# Designing a minibinder against a DUF86 protein: a residue-by-residue walkthrough

The target is a DUF86 domain-containing protein from Chloroflexota, and the 81-residue binder covers a mostly helical surface with two characters. One part is greasy: the target's F46, M92, A96, L99 and F126 lie close together, with D122 and H125 beside them. The other is more mixed: Y117 and Y118 offer aromatic rings, K114 a positive charge and E111 a negative one, with L29 and E30 nearby.

The starting binder meets this surface with two helices and the loops after them. In helix 1, Q14 hydrogen-bonds to E111, I15 packs on E30, I22 packs on L29 and Y117, and F25 packs on Y117. In the loop between the helices, F38 sits in the greasy patch. In helix 2, R57 and F61 lie against Y117, while E58 and D62 pair with K114. Just beyond that helix, M64 packs on E111.

Both the structures and the binding effects described here are computer predictions, and no experiment has tested them.

Target sequence: MTSAERIKQRVKHLHERVERLKSFQAYTLEEYLSDFKLRDAVERNFQVAIESCADIAGYLIAEYGLEQPIERRAVFYVLAGADILENDFADMMAQAVSLRNRLVHLYMTIEPAKMYYYLQNDVVHFERFEALTLAALDEAQE

Starting binder sequence: MTDEEREEERRRRQIRQAAALIRRFDEYRERHGLTARFGPDADGDGDSPTARANRVREALFDAMADLSDEEFEALLDRLLR

Each round below mutates the best design so far and is compared with it.

## Round 1: A18V

In this model, A18V appears to leave the binder much worse at binding the target, so the starting design stayed in place. A18 is on helix 1, where it made only light contact with the target's L29 and A113. With valine, the predicted complex was too uncertain for any new contacts to be read. Valine is bulkier than alanine, and a likely reason is that this close-fitting spot has little room for the extra size.

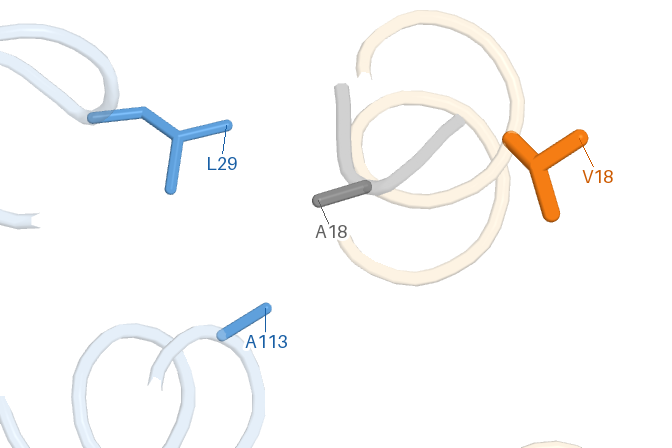
A18V, with the old side chain gray, the new one orange and the target's L29 and A113 blue, the variant laid onto the earlier design's pose. In every panel, a dashed line is a polar contact in that particular model; a bond that most other predictions lack is treated as absent in the text.

## Round 2: E58R

E58R appears detrimental to binding in the prediction, and it was not kept. E58, on helix 2, packed on the target's K114 and Y118, formed a salt bridge with K114 and hydrogen-bonded to Y118. The arginine version gave no trustworthy placement. The probable problem is charge: arginine is positive, like K114, so an attraction would become a repulsion.

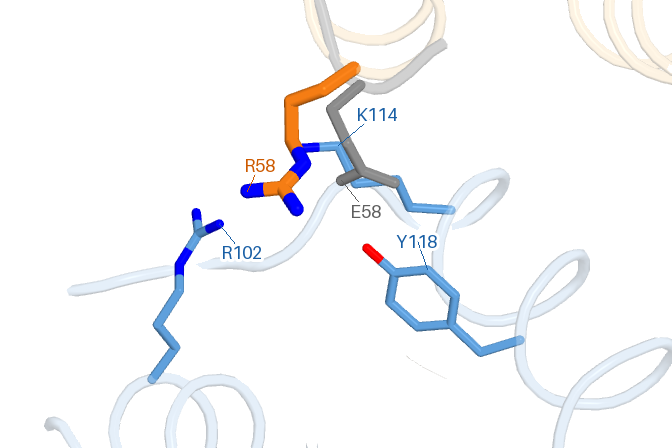
E58R beside the target's R102, K114 and Y118, the variant laid onto the earlier design's pose.

## Round 3: R57M

Scored R57M. Verdict: a predicted loss, and the best design so far was unchanged. R57 is next to E58 on helix 2, and its side chain packed on the target's Y117. The model could not place the methionine version reliably, so its contacts are unknown. Methionine is also long, but it has no charge; perhaps the positive group matters beside the electron-rich ring of Y117.

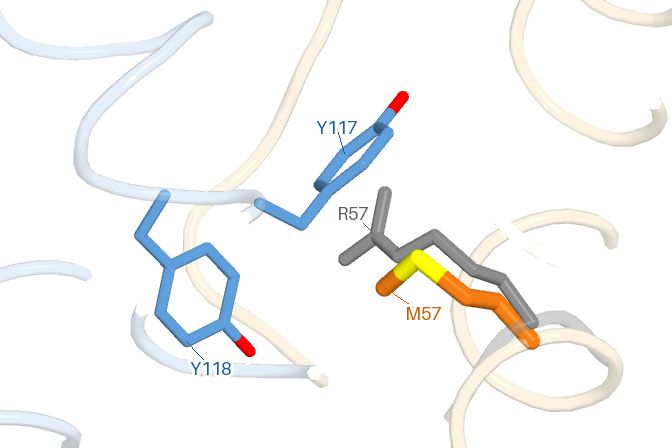
R57M beside the target's Y117 and Y118.

## Round 4: Q14R, A36I and T50D

In this model, the combination Q14R, A36I and T50D appears to leave the binder much worse at binding the target, and none of it was carried forward. Q14 hydrogen-bonded to E111 from helix 1, A36 brushed M92 from the loop, and T50, on helix 2, had no lasting contact with the target. The triple mutant had no dependable pose. With three changes at once and no contacts to read, the drop can't be pinned on any one of them.

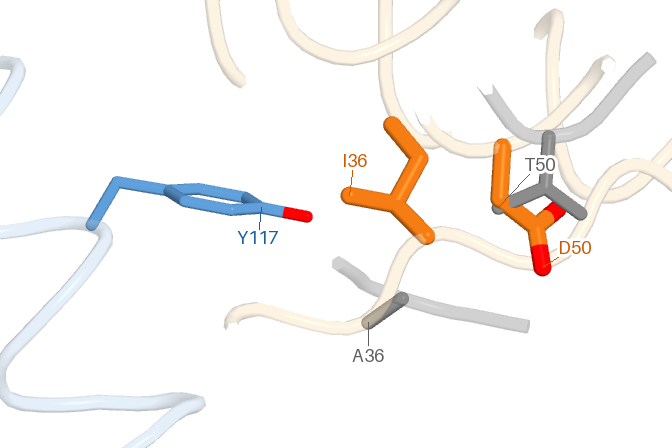
A36I and T50D, with the target's Y117, the variant laid onto the earlier design's pose.

## Round 5: A51Q

A51Q appears beneficial to binding in the prediction, and it became part of the best design so far. A51, on helix 2, had no lasting contact with the target. Q51 was modelled with a hydrogen bond to the target's D91. That makes chemical sense: alanine's methyl group can't hydrogen-bond, whereas glutamine's polar amide can reach out to an acidic residue.

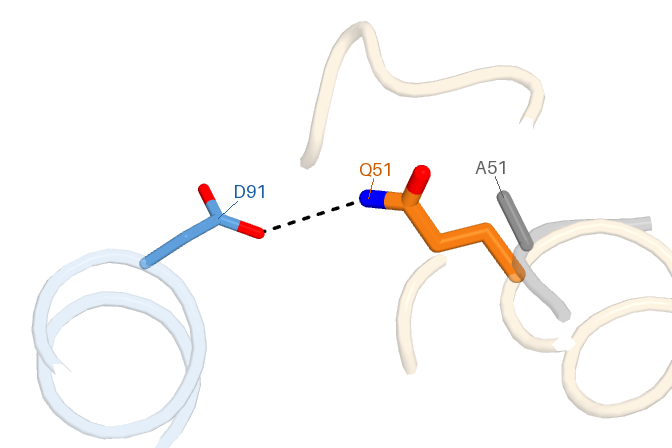
A51Q beside the target's D91.

## Round 6: R37G

Scored R37G. Verdict: a predicted gain, and the mutation was carried forward. R37, in the loop, formed salt bridges with the target's D88 and D91, so this change gave up two charge pairs. In exchange, the backbone of G37 hydrogen-bonded to D122, and neighboring A36 now packed on N121. Glycine is small and flexible, which may have let this stretch of loop settle against the target. On that reading, the closer backbone fit was worth more than the lost charge pairs.

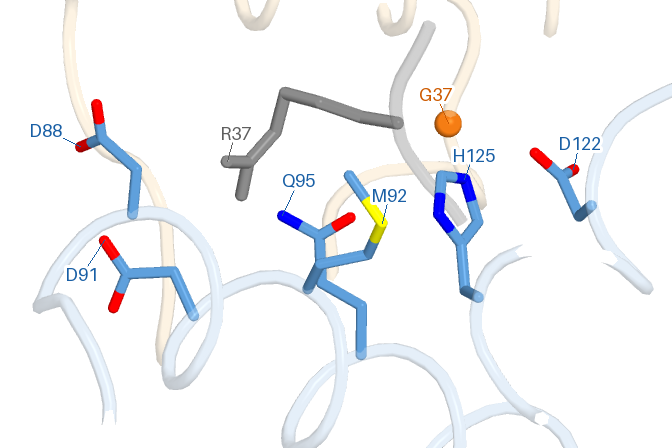
R37G beside the target's D88, D91, M92, Q95, D122 and H125.

## Round 7: A42P

In this model, A42P appears to leave the binder no better or worse at binding the target, and it was not adopted. A42 is a loop residue that had no lasting contact. P42 made only a glancing one with the target's S98, while the backbone of G39 picked up a hydrogen bond to Y118. Proline's side chain is nonpolar and has little to offer a serine, which fits the flat result.

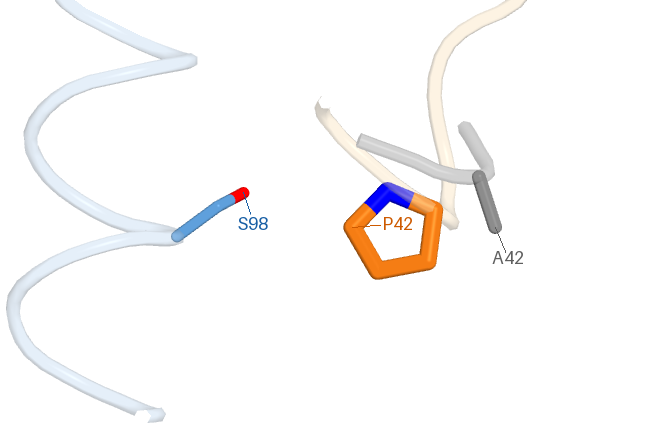
A42P beside the target's S98.

## Round 8: F38Y, D41E and G44N

The combination F38Y, D41E and G44N appears strongly detrimental to binding in the prediction, and it was dropped. All three residues are in the loop. F38 had packed on F46, A96, L99, Y118, D122 and F126; Y38 kept only light contact with Q95, D122 and H125. D41 had a salt bridge with R73 and touched S98 with a hydrogen bond as well; E41 paired with R102 instead. G44's faint contacts with R73 and Q95 disappeared with asparagine. The contacts of A36 with N121 and of G37 with D122 went too. Tyrosine's polar hydroxyl may suit the greasy patch poorly, but this round can't separate that from the other two changes.

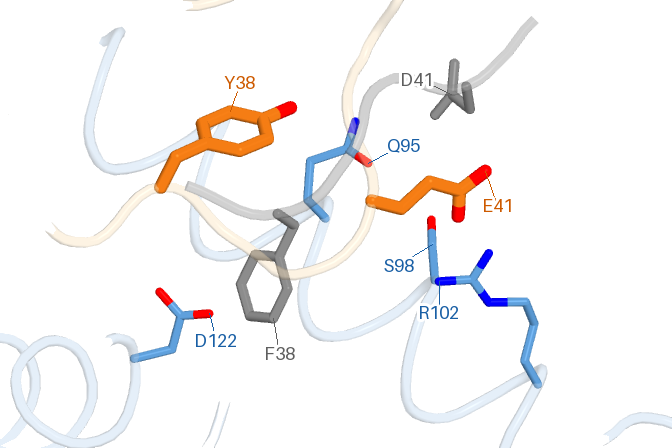
F38Y and D41E beside the target's Q95, S98, R102 and D122, the old binder laid onto the new pose.

## Round 9: F25L

Scored F25L. Verdict: a large predicted loss, and the best design so far held. F25, on helix 1, packed on the target's Y117. The leucine version had no pose firm enough to interpret. Leucine is greasy too, so the likely difference is the aromatic ring, which can pair with tyrosine's ring in a way that a branched aliphatic chain cannot.

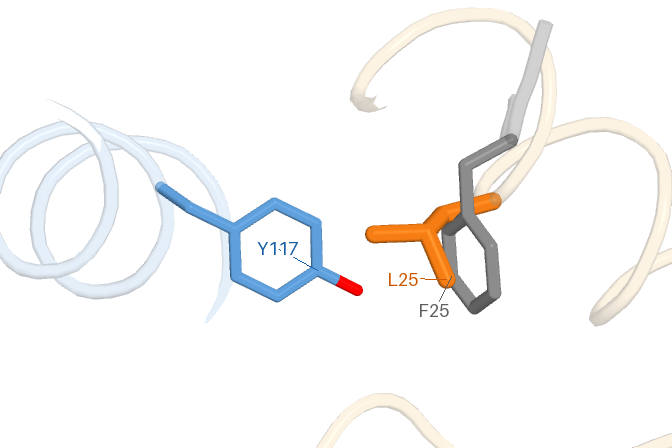
F25L beside the target's Y117.

## Round 10: A36R

In this model, A36R appears to leave the binder worse at binding the target, and the alanine stayed. A36 packed on the target's N121 from the loop. R36 hydrogen-bonded to that same residue, so the new side chain did find a partner, but the backbone hydrogen bond from G37 to D122 was lost. Arginine is far larger than alanine, and its bulk may have shifted the loop out of a better fit.

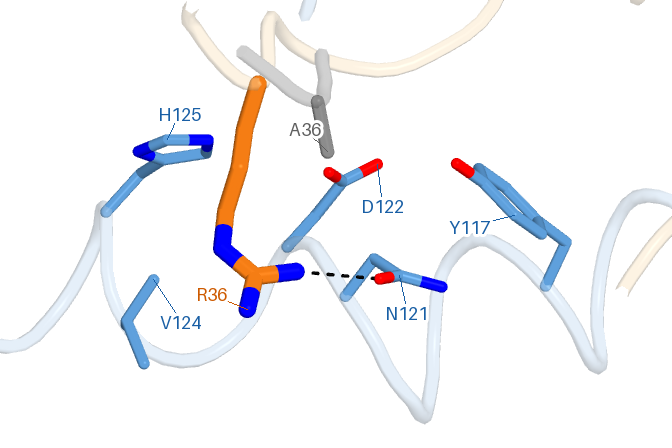
A36R beside the target's Y117, N121, D122, V124 and H125.

## Round 11: F38Q

F38Q appears strongly detrimental to binding in the prediction, and it was not kept. This mutation tests position 38 alone. F38's broad packing over F46, A96, L99, Y118, D122 and F126 shrank to light contact with D91, M92 and Q95. Nearby P40 moved onto A96 and L99, and its backbone hydrogen-bonded to Y118, but that did not make up the difference. The contacts of A36 with N121, G37 with D122 and D41 with S98 also went. Glutamine's amide is polar, so it is probably a poor filler for a greasy patch.

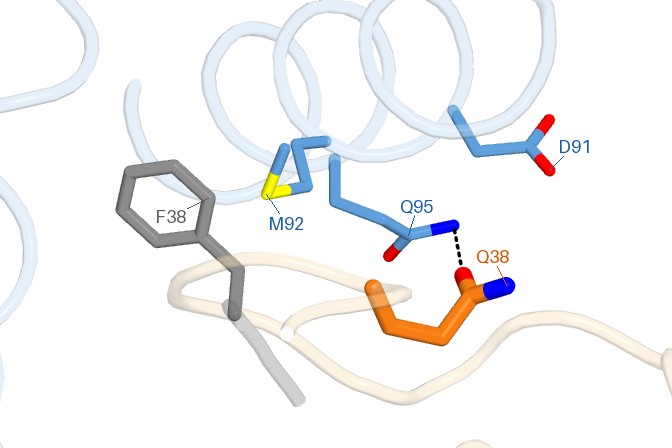
F38Q beside the target's D91, M92 and Q95, the old binder laid onto the new pose.

## Round 12: F25I

Scored F25I. Verdict: a large predicted loss, and phenylalanine remained at position 25. Here the new contact could be read: I25 still packed on the target's Y117, as F25 had. The one listed loss was elsewhere, the hydrogen bond from D41 to S98. Touching Y117 is therefore not enough in itself. As with leucine, the missing aromatic ring is the likeliest reason, though the contacts alone don't prove it.

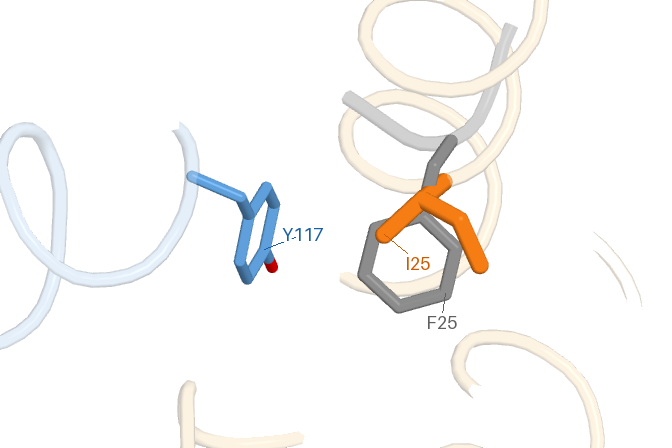
F25I beside the target's Y117.

## Round 13: A19I, D41T and E58Y

In this model, the combination A19I, D41T and E58Y appears to leave the binder much worse at binding the target, so it was rejected. A19, on helix 1, lightly touched L29. D41 formed a salt bridge with R73 and both packed on and hydrogen-bonded to S98. E58 held K114 and Y118. None of the three new side chains could be placed with confidence. Two acidic residues facing positive partners were replaced at once, which may have hurt, but the round doesn't show how much each change contributed.

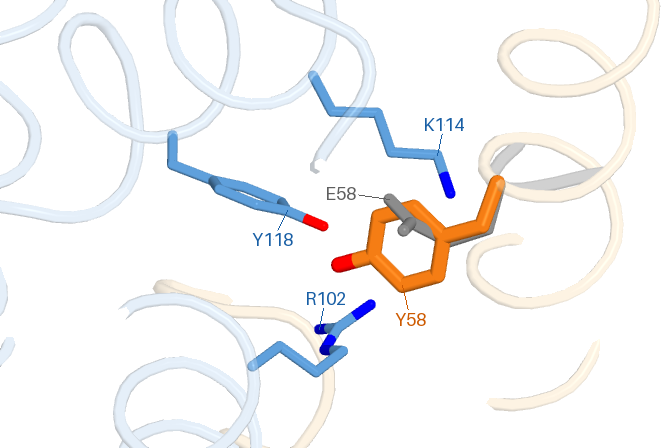
E58Y beside the target's R102, K114 and Y118, the variant laid onto the earlier design's pose.

## Round 14: Q14P, E58K and M64Y

The combination Q14P, E58K and M64Y appears strongly detrimental to binding in the prediction, and nothing was carried forward. Q14 packed on L33 and hydrogen-bonded to E111, E58 held K114 and Y118, and M64 packed on E111. The triple mutant gave no reliable pose. Lysine at 58 would place a positive charge near K114, a plausible source of trouble, but the other two changes may also have contributed.

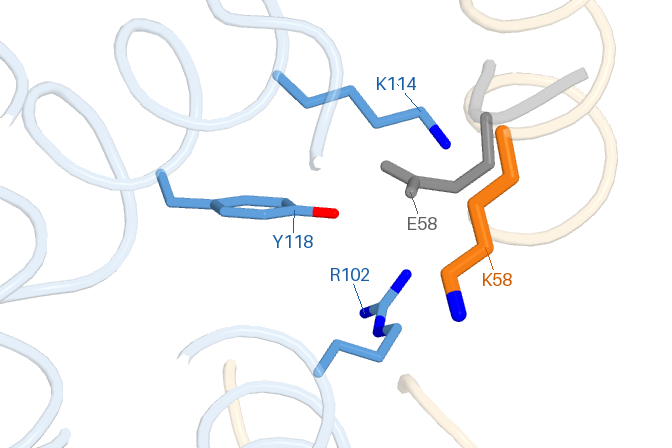
E58K beside the target's R102, K114 and Y118, the variant laid onto the earlier design's pose.

## Round 15: E58D

Scored E58D. Verdict: a predicted gain, and aspartate entered the best design so far. D58 still packed on K114 and hydrogen-bonded to Y118, although the salt bridge with K114 and the packing on Y118 were no longer seen. Elsewhere, D26 now packed on Y117, and the backbones of G39 and D41 hydrogen-bonded to Y118 and Q95. Aspartate keeps the negative charge on a shorter side chain, which may allow a closer fit here. The contacts at position 58 itself don't explain the gain.

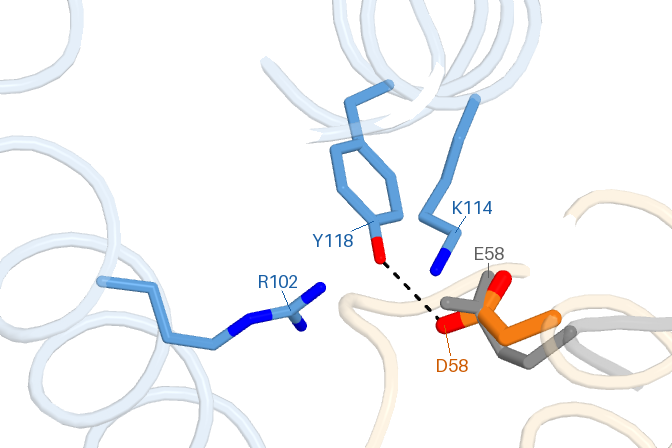
E58D beside the target's R102, K114 and Y118.

## Round 16: R12L, T35E and G44D

In this model, the combination R12L, T35E and G44D appears to leave the binder better at binding the target, and all three were carried forward. Position 12, on helix 1, had no lasting contact before or after. T35, in the loop, had only brushed M92 and H125, and E35 held nothing steadily. G44 had no lasting contact either, but D44 formed a salt bridge with the target's R73, packed on Q95 and hydrogen-bonded to S98. The backbone bond from D41 to Q95 was lost. An acid facing R73 is the most visible reason for the gain, but the three mutations were never separated.

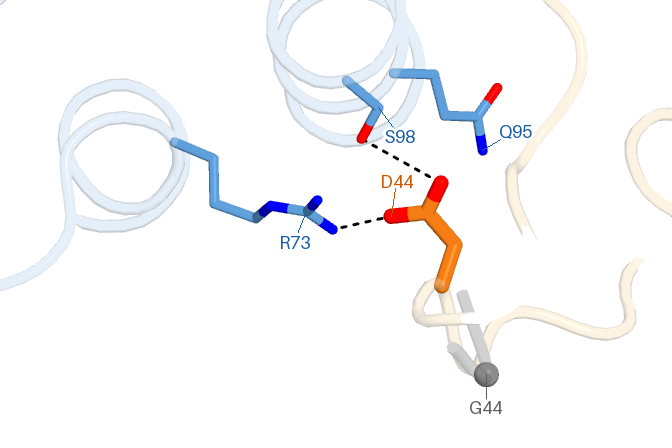
G44D beside the target's R73, Q95 and S98.

## Round 17: Q14L, G39A and P40K

The combination Q14L, G39A and P40K appears strongly detrimental to binding in the prediction, and it was dropped. Q14 lost its packing on L33 and its hydrogen bond to E111, since L14 held nothing steadily. A39 still lightly touched Q95 and Y118, and K40 still packed on Q95. I15 gained L33 and Q51 bonded to D91, but A18 and I22 came off L29, and F38 came off F126. Leucine can't replace glutamine's hydrogen bond, which may be part of the cost; the share due to each mutation is unknown.

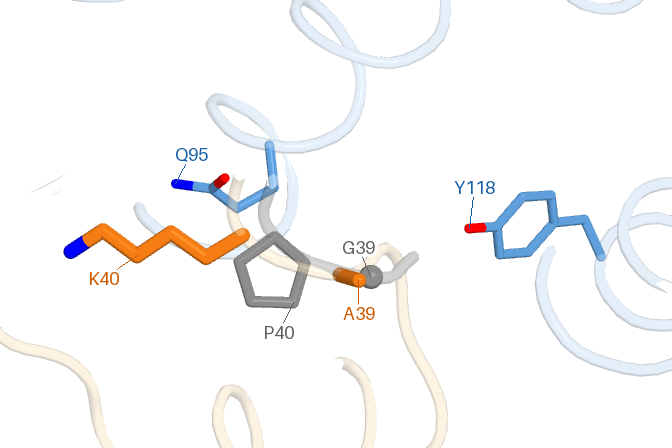
G39A and P40K beside the target's Q95 and Y118.

## Round 18: R23A

Scored R23A. Verdict: neutral in the prediction, and the arginine stayed. R23 is on helix 1 and had no lasting contact with the target, and neither did A23. A side chain that isn't touching the target has little to lose directly, which fits the result.

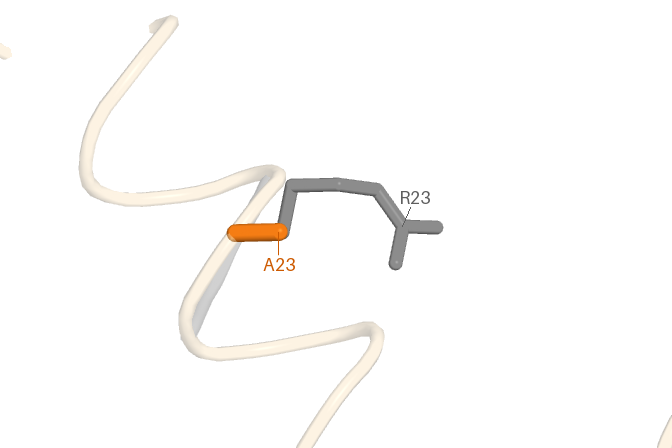
R23A, with no target residue close enough to be drawn.

## The overall best design

The best design overall is the one from round 16. It carries A51Q, R37G, E58D, R12L, T35E and G44D, and it is predicted to bind far better than the starting design.

Final binder sequence: MTDEEREEERRLRQIRQAAALIRRFDEYRERHGLEAGFGPDADDDGDSPTQRANRVRDALFDAMADLSDEEFEALLDRLLR

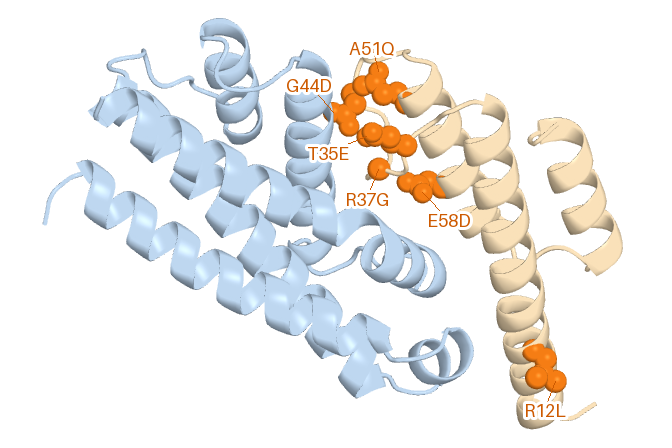
The whole final complex, with the target pale blue, the binder pale orange and the side chains that differ from the start shown as orange spheres.

## What this target wants from a binder

The predictions favor a large aromatic anchor at position 38, over the target's F46, M92, A96, L99 and F126. Glutamine alone cost a lot there, and tyrosine was part of a failed combination. They also favor phenylalanine at 25 against Y117, since leucine and isoleucine each failed alone.

Near K114, they favor a negative side chain at 58, with aspartate ahead of glutamate. Arginine failed there alone, while lysine and tyrosine failed in company. Next door, arginine at 57 did better than methionine against Y117. D62, I22 and F61 also touch this region in the final model, but they were never varied.

Near R73 and S98, an acid at 44 looks promising, with the caveat that it arrived alongside two other changes. Glutamine at 51 was favored on its own, though its hydrogen bond to D91 is not among the final model's contacts, so that explanation is shaky.

Where the binder's backbone runs close to the target, the predictions favor small residues: alanine at 18 and 36, and glycine at 37. Glutamine at 14 is worth keeping for L33 and E111, but every replacement there was tested with other mutations. What to avoid is bulk at 18 or 36, positive charge facing K114, and polar side chains in the greasy patch. Positions 23 and 42 seem tolerant to the single changes tried, so they are reasonable places to adjust other properties.